# Binding the F95–H105 face of a HEPN-domain protein: a swap-by-swap walkthrough

The target is a MAE-28990/MAE-18760-like HEPN domain-containing protein from an unclassified Mesorhizobium, and the binder is a small three-helix protein.

Target sequence: MNETTILKEKLDELEAILESTKELEKRQKANVRTHYQKRQLIAFLRATSYVMLYNALESAMRSVMRSIRENIESEGVSSSEVAEYWRLDIVQAAFLDRMQAGTNHGNLLTDFVPFMTGRPSWDGPKKDRLPFSGNFGQTAAVKLRDSLAITWVAPPHTLGGSDLENVRERRNALAHGLESFTEAGEKVTASDLLEMLERVRRFMLSYLAALEEYRECKGYLKPLGEGLGIDAGPEGTPDSSGGELLQNG

Starting binder sequence: MSDFLKNLSKEERKKYKKYAEKFKKQVEKEIKKLEKEIAKIKDPKSAKKKLLLEKLDWALLIKKFIDKFLE

A model of the two together, with the target as the first chain:
């Protein structure tokens, strides 16, 4: 099951919760004696949706990053055949391992020699590492896209992914105790959140599909012509539009 | 890279930066050594030169990481 399918299922579950919350909003006036308690519950459910949504997004990103690293490990290629982003990712992982081990080693560079001439590898915890450390949002998504040289644009009617920044900010405020769930939930309606969810769904399913295509086309490997000195295509092609590569490696 | 440092305590940031500076010095020495070895090889198609250029590419990449990490 791919990351897009798993995210769809999680977002469908959240949508069902928000539809039920919307029904609770319609009925909250029916019982005067319990209005306050039902209002508090409704606000809590609204705010909880930010946490559920953010966690679903981060989980999907963790899964796709892990799957790309696993694919790289299974290629049977040397680390020098891997695209620069992933070679930097390997370097960072190795550097962090050295620092966590207490820095008792003399020459740090000798620890890097084996992976410079060997096969790419991450240990288990490093395969799950994210470049945004709990700050996933539109800016992080665009930065990763650019770092991987993916030609993807946000689909129409997604506000360019601005909802992701709001979801991140709200989840962080809730997680750090800067705002209570009921305070945050009083600021929105279930309908507001359903509209937001639809825009986030559209953005993220498109974005994940682009990352999955990158993985399937082995975008994480160096282009064939760069590593071997073999001409993969004419340099200085007179007609750049006619030189489009329809097959990604 | 700077995002990683932003999520660390002040003491952890200081420790990581000190370690990165030590590593930077080691990488810079290796780059100079590789450049001198490559300059001695006159044959542009030498297999040894190709291997050294590959090692230099890695060293430059590691330096690029360290420079970004220290920003």
């Amino acid at each position: 099951m791919n990351e897009t399918t798993i995210l769809k299922e999680k977002l469908d579950e959240l949508e069902a919760i928000l539809e039920s919350t919307k029904e609770l909003e319609k009925r909250q006036k029916a019982n005067v004696r319990t209005h306050y308690q039902k209002r508090q519950l409704i606000a809590f459910l609204r705010a909880t949706s930010y946490v559920m949504l953010y966690n679903a997004l981060e989980s999907a990103m963790r899964s796709v990053m892990r799957s790309i690293r696993e694919n790289i490990e299974s290629e049977g290629v040397s680390s020098s055949e891997v695209a620069e982003y992933w070679r930097l990712d390997i370097v960072q992982a190795a550097f962090l391992d050295r620092m966590q081990a207490g820095t008792n080693h003399g020459n740090l560079l000798t620890d890097f020699v084996p992976f410079m001439t060997g096969r790419p590898s991450w240990d288990g915890p490093k395969k799950d590492r994210l470049p945004f450390s709990g700050n996933f949002g539109q800016t992080a998504a665009v930065k990763l896209r650019d770092s991987l040289a993916i030609t993807w644009v946000a689909p129409p009617h997604t506000l360019g992914g601005s909802d992701l920044e709001n979801v991140r900010e709200r989840r962080n405020a809730l997680a750090h105790g800067l705002e209570s769930f009921t305070e945050a939930g009083e600021k929105v309606t279930a309908s507001d959140l359903l509209e937001m969810l639809e825009r986030v769904r559209r953005f993220m399913l498109s974005y994940l599909a682009a990352l999955e295509e990158y993985r399937e086309c082995k975008g994480y490997l160096k282009p064939l012509g760069e590593g071997l000195g073999i001409d993969a295509g004419p340099e200085g092609t007179p007609d750049s539009s006619g030189g489009e590569l329809l097959q990604n490696g | 890279m700077s995002d990683f440092l932003k999520n660390l305590s002040k003491e952890e940031r200081k420790k990581y930066k000190k370690y990165a500076e030590k590593f930077k010095k080691q990488v810079e020495k290796e780059i100079k050594k590789l450049e001198k070895e490559i300059a001695k090889i006159k044959d542009p198609k030498s297999a040894k030169k190709k291997l050294l250029l590959e090692k230099l590419d890695w060293a430059l990449l590691i330096k690029k990481f360290i420079d970004k990490f220290l920003e």

Everything below comes from computation: the structures are models, and each rise or fall in binding is a prediction that nobody has checked at the bench.

The site is mostly a greasy helical surface on the target, built from L88, V91, F95, L96, M99, L108, L109, F112 and M116. Charged residues sit among these, notably E84, R87 and R98. At one edge is a polar loop running through G102, T103, H105 and G106, and a second loop around F132 and S133 lies nearby. In the starting model, the binder's helix 1 places F4 on the target's L96. Helix 2 runs past the polar loop with Y16, Y19, F23, Q26 and E30. Helix 3 covers the greasy surface with W58, L61, I62, F65 and F69, while its K64 pairs with the target's E84.

## Helix 2 beside the polar loop

The first mutant is K22R, on helix 2. Predicted affinity stays about the same, so the parent sequence keeps K22. The lysine only grazes the target's H105 and G106, whereas the arginine reaches N104 and hydrogen-bonds to its backbone. Both side chains are positively charged, which may be why the new contact changes so little.

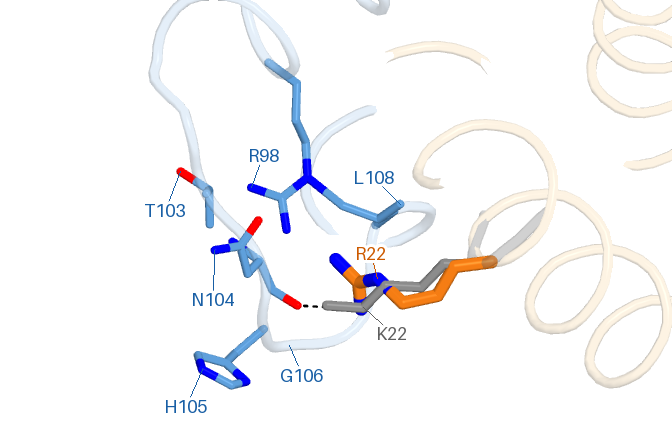
Close-up of K22R, with the old side chain in gray, the new one in orange and target residues including N104, H105 and G106 in blue. The close-ups each come from a single predicted structure, whose polar contacts are dashed; the discussion ignores those that don't recur across predictions.

V27G, one turn further along helix 2, also leaves predicted affinity roughly level, and V27 stays. The valine has only a light touch on the target's L109, and the glycine has a similarly light one on L108. The binder shifts in the model: Y19 gains a hydrogen bond to the backbone of T103, while F23 loses L109 and F112. With so little contact at stake, position 27 probably contributes little directly.

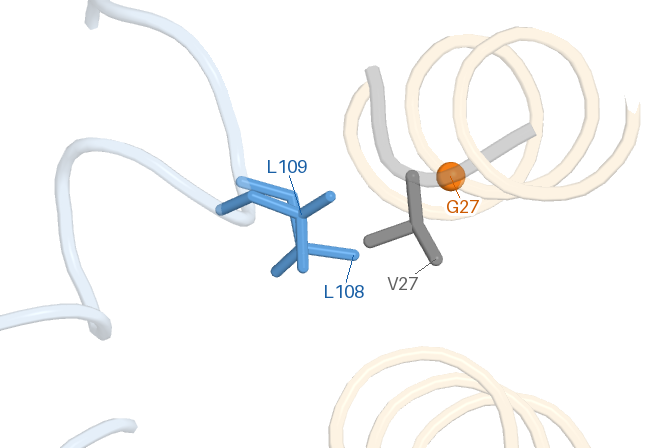
Close-up of V27G near the target's L108 and L109.

## Helix 3 over the greasy surface

Next is W58I, in the middle of helix 3. Predicted affinity increases, and I58 enters the parent sequence. The tryptophan touches the target's S79, R87, V91, F115 and M116 and hydrogen-bonds to S80. The isoleucine keeps only M116, and the binder's E54 loses its own bond to S80 as the pose shifts. Counting contacts would point the other way, so one inference is that the large indole is a poor fit here and a compact greasy side chain sits more easily.

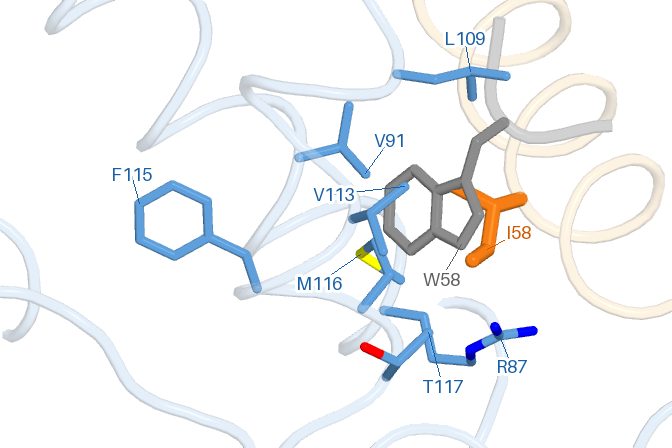
Close-up of W58I, with target residues including R87, V91, F115 and M116.

K50V, at the start of the same helix, makes no real difference to predicted affinity, and K50 remains. Lysine and valine both lie against the target's I230. The contact survives the loss of charge, which suggests that the charge matters little here.

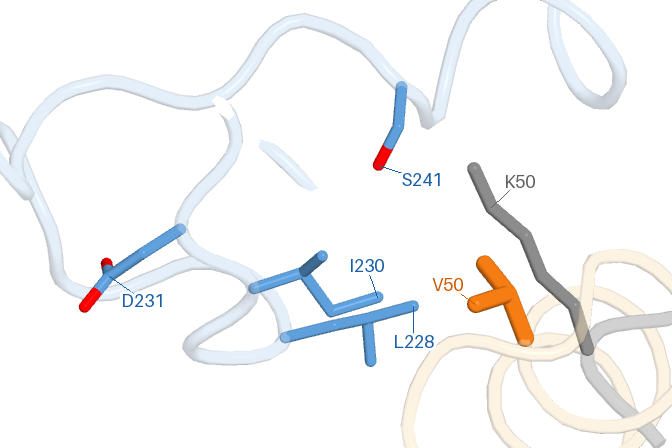
Close-up of K50V beside the target's I230.

## Loop edge, helix 1 and the R87 side

Back on helix 2, Q26E raises predicted affinity, so E26 joins the parent sequence. In the current parent, the glutamine just brushes the target's G106 and L108. The glutamate rests against N107 and L109 and hydrogen-bonds to the backbone of L108. The two side chains are nearly the same size, so the added negative charge is the likeliest difference, and it appears to suit this edge.

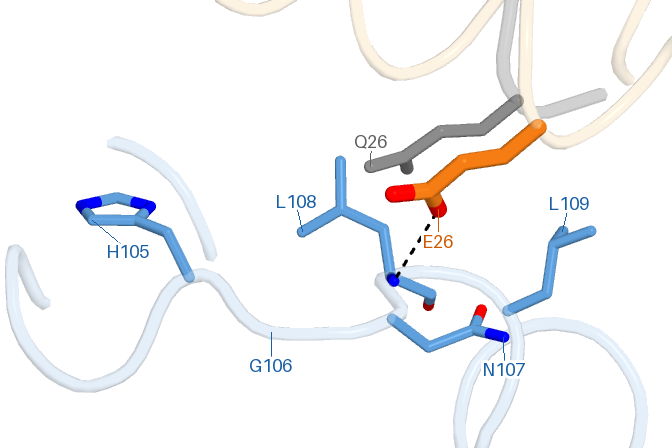
Close-up of Q26E along the target's H105, G106, N107, L108 and L109.

On helix 1, the F4Y mutant shows a decrease in predicted affinity, and F4 is kept. Phenylalanine sits on the target's L96. Tyrosine does too, and adds a hydrogen bond to Q100. The extra bond doesn't pay off in the prediction, perhaps because a polar hydroxyl now sits close to a greasy contact.

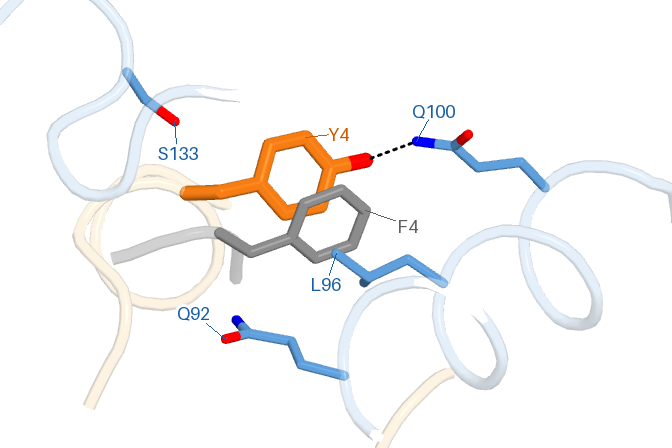
Close-up of F4Y, with the target's Q92, L96, Q100 and S133.

With D57E on helix 3, predicted affinity drops sharply, and D57 stays. Yet both acids form a salt bridge with the target's R87, and the binder's D3 even gains one with K143. The contacts don't account for a fall this large. Glutamate is the longer of the two, but that alone is thin evidence.

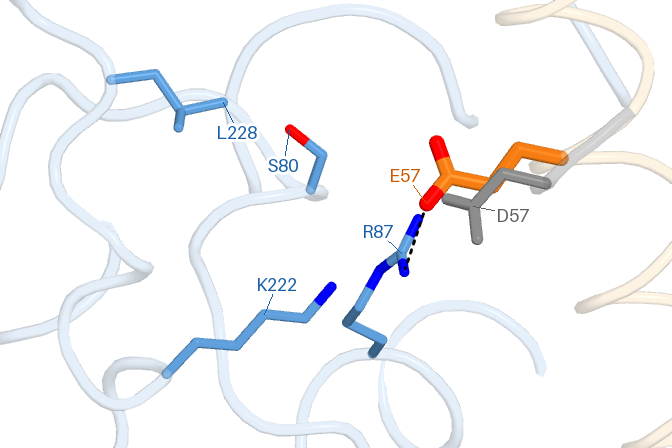
Close-up of D57E, with the target's S80, R87, K222 and L228.

V27I returns to helix 2 with a bulkier side chain. Predicted affinity decreases, and the valine remains. Both residues contact the target's L109, but the pose shifts with isoleucine. Glycine cost nothing here earlier, so the spot may tolerate lost bulk better than added bulk.

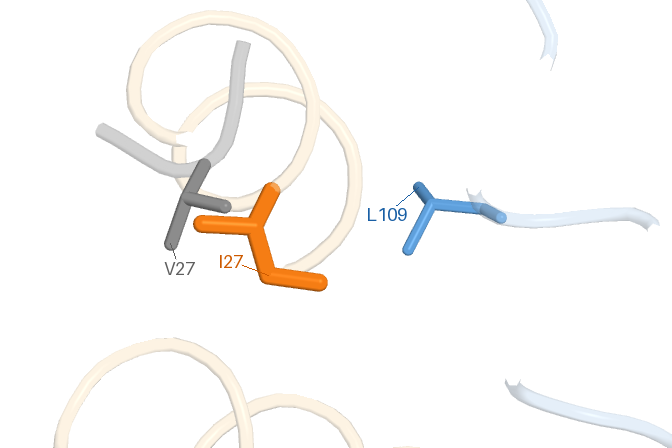
Close-up of V27I against the target's L109.

L8Y lies in the loop after helix 1, and its predicted affinity falls steeply, so L8 is retained. Neither side chain has a steady contact with the target. The pose shifts, F4 picks up the target's Q92, and V27 lets go of L109. Since the site is not touched directly, the harm may come from within the binder, where a leucine is smaller and greasier than a tyrosine, but the contacts can't confirm that.

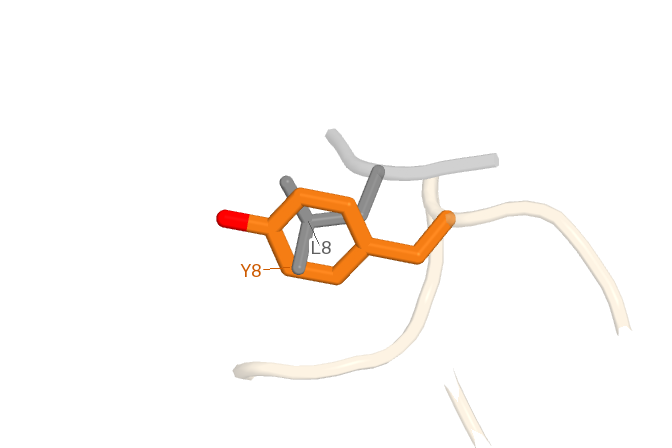
Close-up of L8Y, where no target residue is near enough to be drawn.

## H105 and R87 revisited

K22D puts a negative charge where the lysine was. Predicted affinity increases, and D22 becomes part of the parent sequence. The lysine merely skims the target's G106, while the aspartate settles against H105. Around it, F4 gains M99 and Q100, and Y19 gains a hydrogen bond to the backbone of T103, though E26 gives up its bond to L108. Histidine can carry a positive charge, so an acid may be the better neighbor. That also fits K22R, which kept the positive charge and gained nothing.

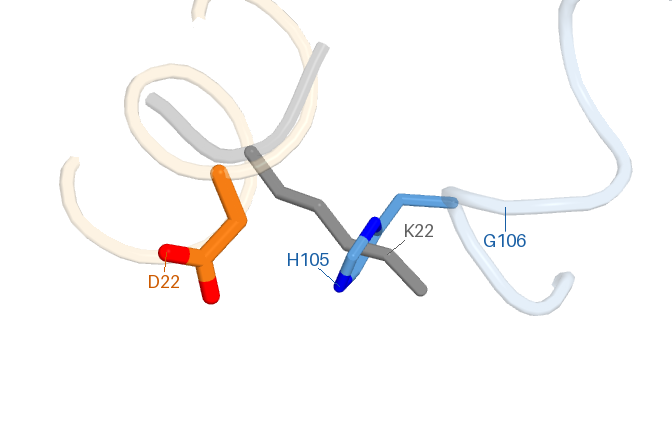
Close-up of K22D beside the target's H105 and G106.

D57E is tried again on this newer parent sequence, and this time predicted affinity is essentially unchanged. D57 stays. The salt bridge with the target's R87 is again present with either acid, and the binder's I66 now reaches F95. The same swap looked very costly before D22 was in place, so its effect seems to depend on the surrounding sequence and pose.

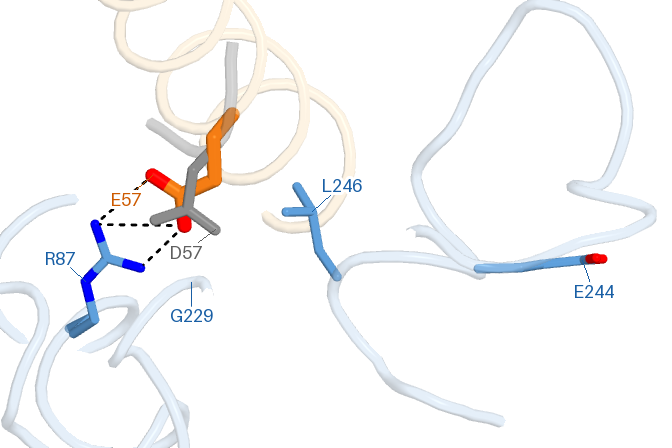
Close-up of D57E, with the target's R87, G229, E244 and L246.

## The stripe along helix 3

A59N holds predicted affinity about level, and the alanine stays. Alanine has no steady contact with the target in this parent, and asparagine only skims L109 and V113. A polar side chain has little to offer two greasy residues, which fits the flat result.

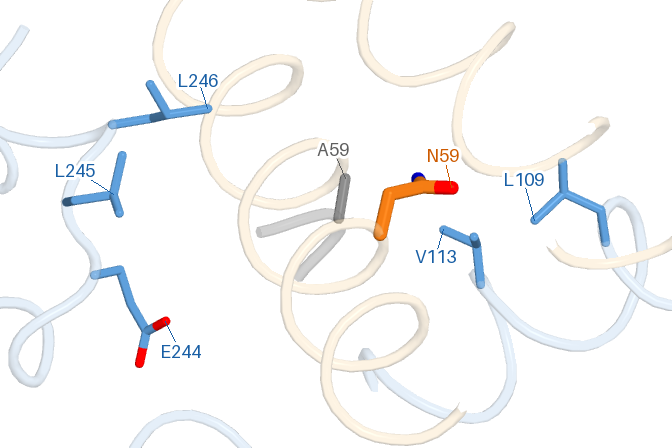
Close-up of A59N, with target residues including L109 and V113.

For I66Y, predicted affinity decreases greatly, so I66 is kept. On paper the tyrosine looks busier: it lies on the target's F95 and L108, where the isoleucine has no steady contact. The pose shifts, however. The binder's S2 and D3 find new partners in Q92, P131 and F132, while F4 loses M99 and Q100 and Y19 loses its bond to T103. The larger side chain may be gaining its own contacts at the expense of those on helices 1 and 2.

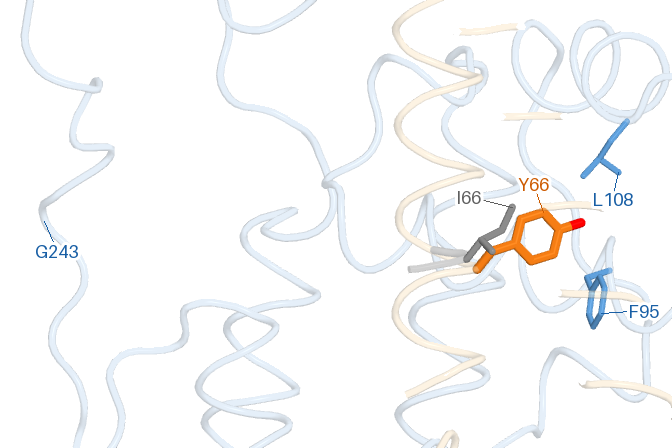
Close-up of I66Y, with the target's F95, L108 and G243.

L61Y also brings a large drop in predicted affinity, and the leucine remains. L61 covers the target's R87, L88 and V91. Y61 keeps the first two but trades V91 for M116, while I62 loses V91 and Y19 loses T103. Tyrosine is bulkier and more polar than leucine, which may not suit this greasy patch.

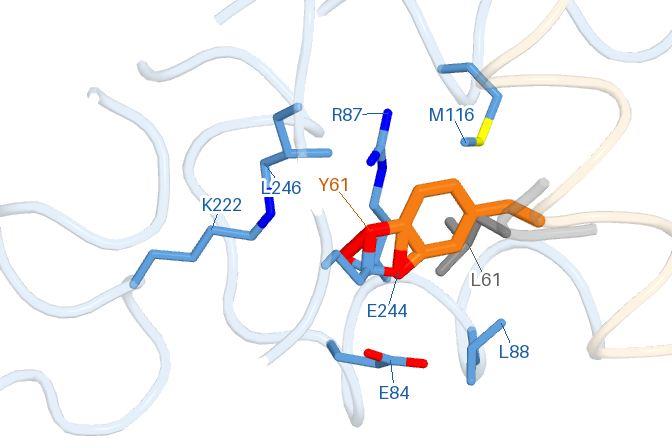
Close-up of L61Y, with target residues including E84, R87, L88 and M116.

## Helix 2 between F95 and H105

F23S removes a large aromatic from helix 2. Predicted affinity increases, and S23 goes into the parent sequence. The phenylalanine lies across the target's F95, L108, L109 and F112. The serine keeps only F95 but hydrogen-bonds to H105. As the pose shifts, Y19 gains R98 and G102, including a hydrogen bond to the backbone of R98, while I62 loses V91 and F69 loses F95. A small polar side chain plausibly suits H105, but the contacts only partly explain why losing so much greasy surface helps.

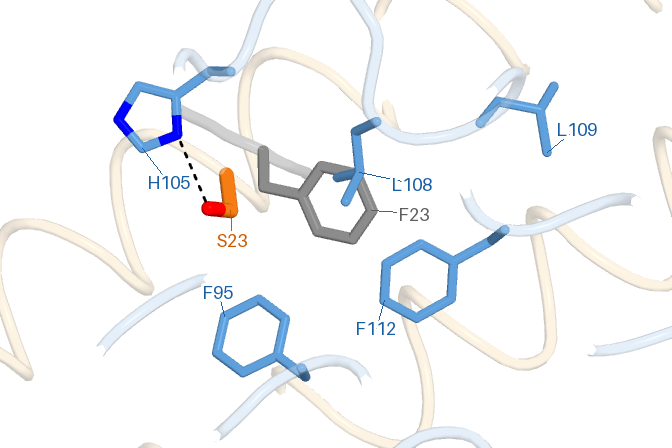
Close-up of F23S, with the target's F95, H105, L108, L109 and F112.

Y19N tests the neighboring tyrosine. Predicted affinity decreases, so Y19 stays. The tyrosine touches the target's F95, R98, M99, G102, T103 and H105, and hydrogen-bonds to the backbones of R98 and T103. The asparagine keeps only M99. D22 and S23 both lose H105, and new bonds from E26 to L108 and from E30 to N107 don't make up for it. Asparagine is smaller and has no aromatic ring, so it probably can't span the same stretch.

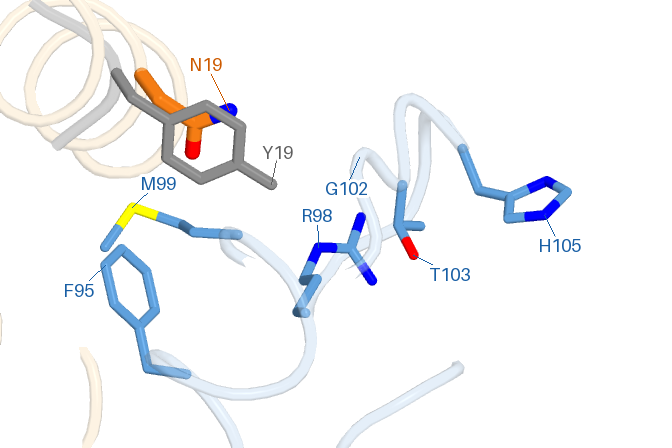
Close-up of Y19N, with the target's F95, R98, M99, G102, T103 and H105.

## Helix 1 and the 132–133 loop

F4Y comes up again on the current parent sequence, and predicted affinity barely moves. F4 is retained. Both rings rest on the target's L96 and M99, and the tyrosine hydrogen-bonds to Q100 where the phenylalanine merely touches it. The aromatic ring is common to both, which may be why they come out alike here, although the same swap was unfavorable in the earlier parent.

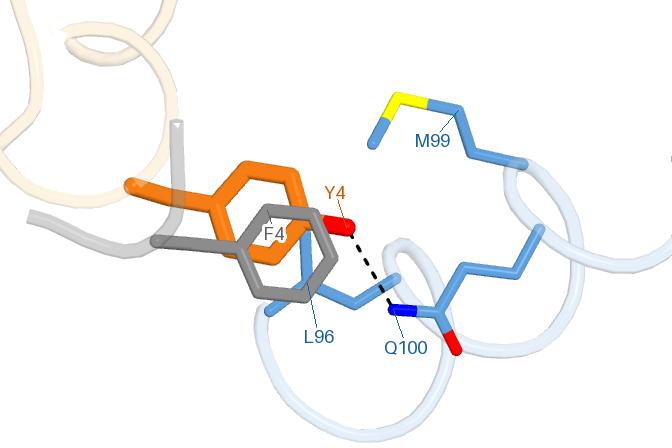
Close-up of F4Y, with the target's L96, M99 and Q100.

D3A, right beside it, is neutral as well, and D3 stays. Aspartate touches the target's F132 and S133, while alanine keeps only S133. The charge and the F132 contact therefore seem to add little.

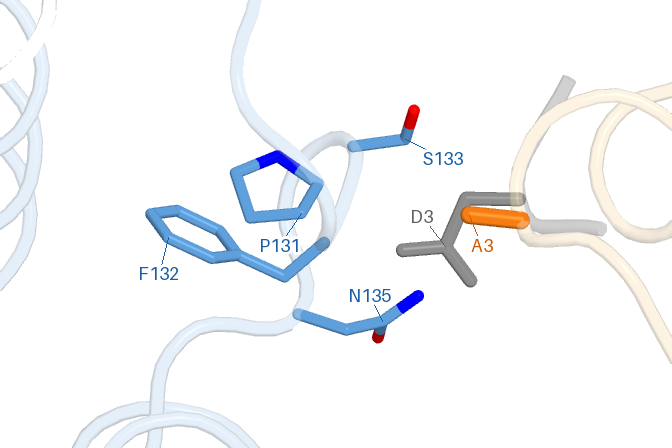
Close-up of D3A, with the target's P131, F132, S133 and N135.

The best design overall is the parent sequence that carries W58I, Q26E, K22D and F23S together. Its predicted affinity is much higher than that of the starting binder, and its modelled interface is confident.

Final binder sequence: MSDFLKNLSKEERKKYKKYAEDSKKEVEKEIKKLEKEIAKIKDPKSAKKKLLLEKLDIALLIKKFIDKFLE

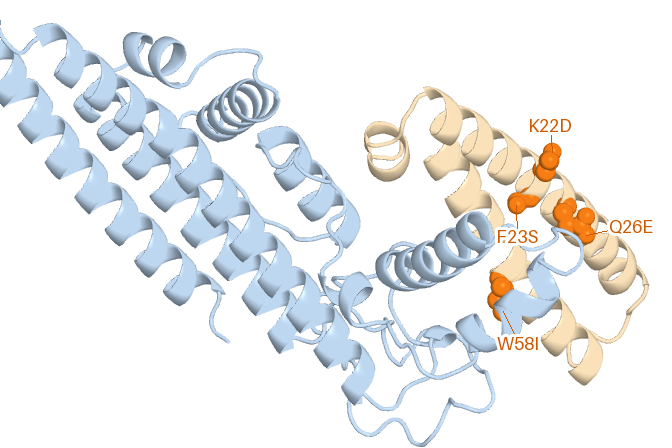
The whole final complex, with the target in pale blue, the binder in pale orange and the side chains that differ from the start as orange spheres.

## What this target wants from a binder

The predictions favor a binder that treats the site as two surfaces. Over the greasy one (the target's L88, V91, F95, L109 and M116), helix 3 does best with compact aliphatic side chains. Isoleucine beats tryptophan at 58, and tyrosine is costly at both 61 and 66, even where it adds contacts. F65 also lies on V91, Q92 and F95, but no swap tests it.

Along the polar loop, the predictions favor acidic or small polar side chains on helix 2: aspartate at 22, glutamate at 26 and serine at 23. The case for an acid is clearest at 22, where arginine does no better than lysine. Serine at 23 is less well explained, because the pose moves with it. Y19 is the exception to keep large, since it bridges F95, R98 and the loop, and asparagine there loses most of that. At 27, avoid adding bulk.

On helix 1, an aromatic at 4 covers L96 and M99. Phenylalanine is the safer choice, since tyrosine is neutral at best. An acid at 57 pairs with R87, and aspartate is safer than glutamate, whose predicted effect ranges from none to severe depending on the parent. L8 is best left alone despite having no steady contact with the target. Positions 3, 50 and 59 tolerate the swaps tried, so they look like poor places to seek large gains.

The broader lesson is that more contacts don't reliably mean higher predicted affinity here. Side chains that fit without disturbing Y19 and F4 generally look like the better bet.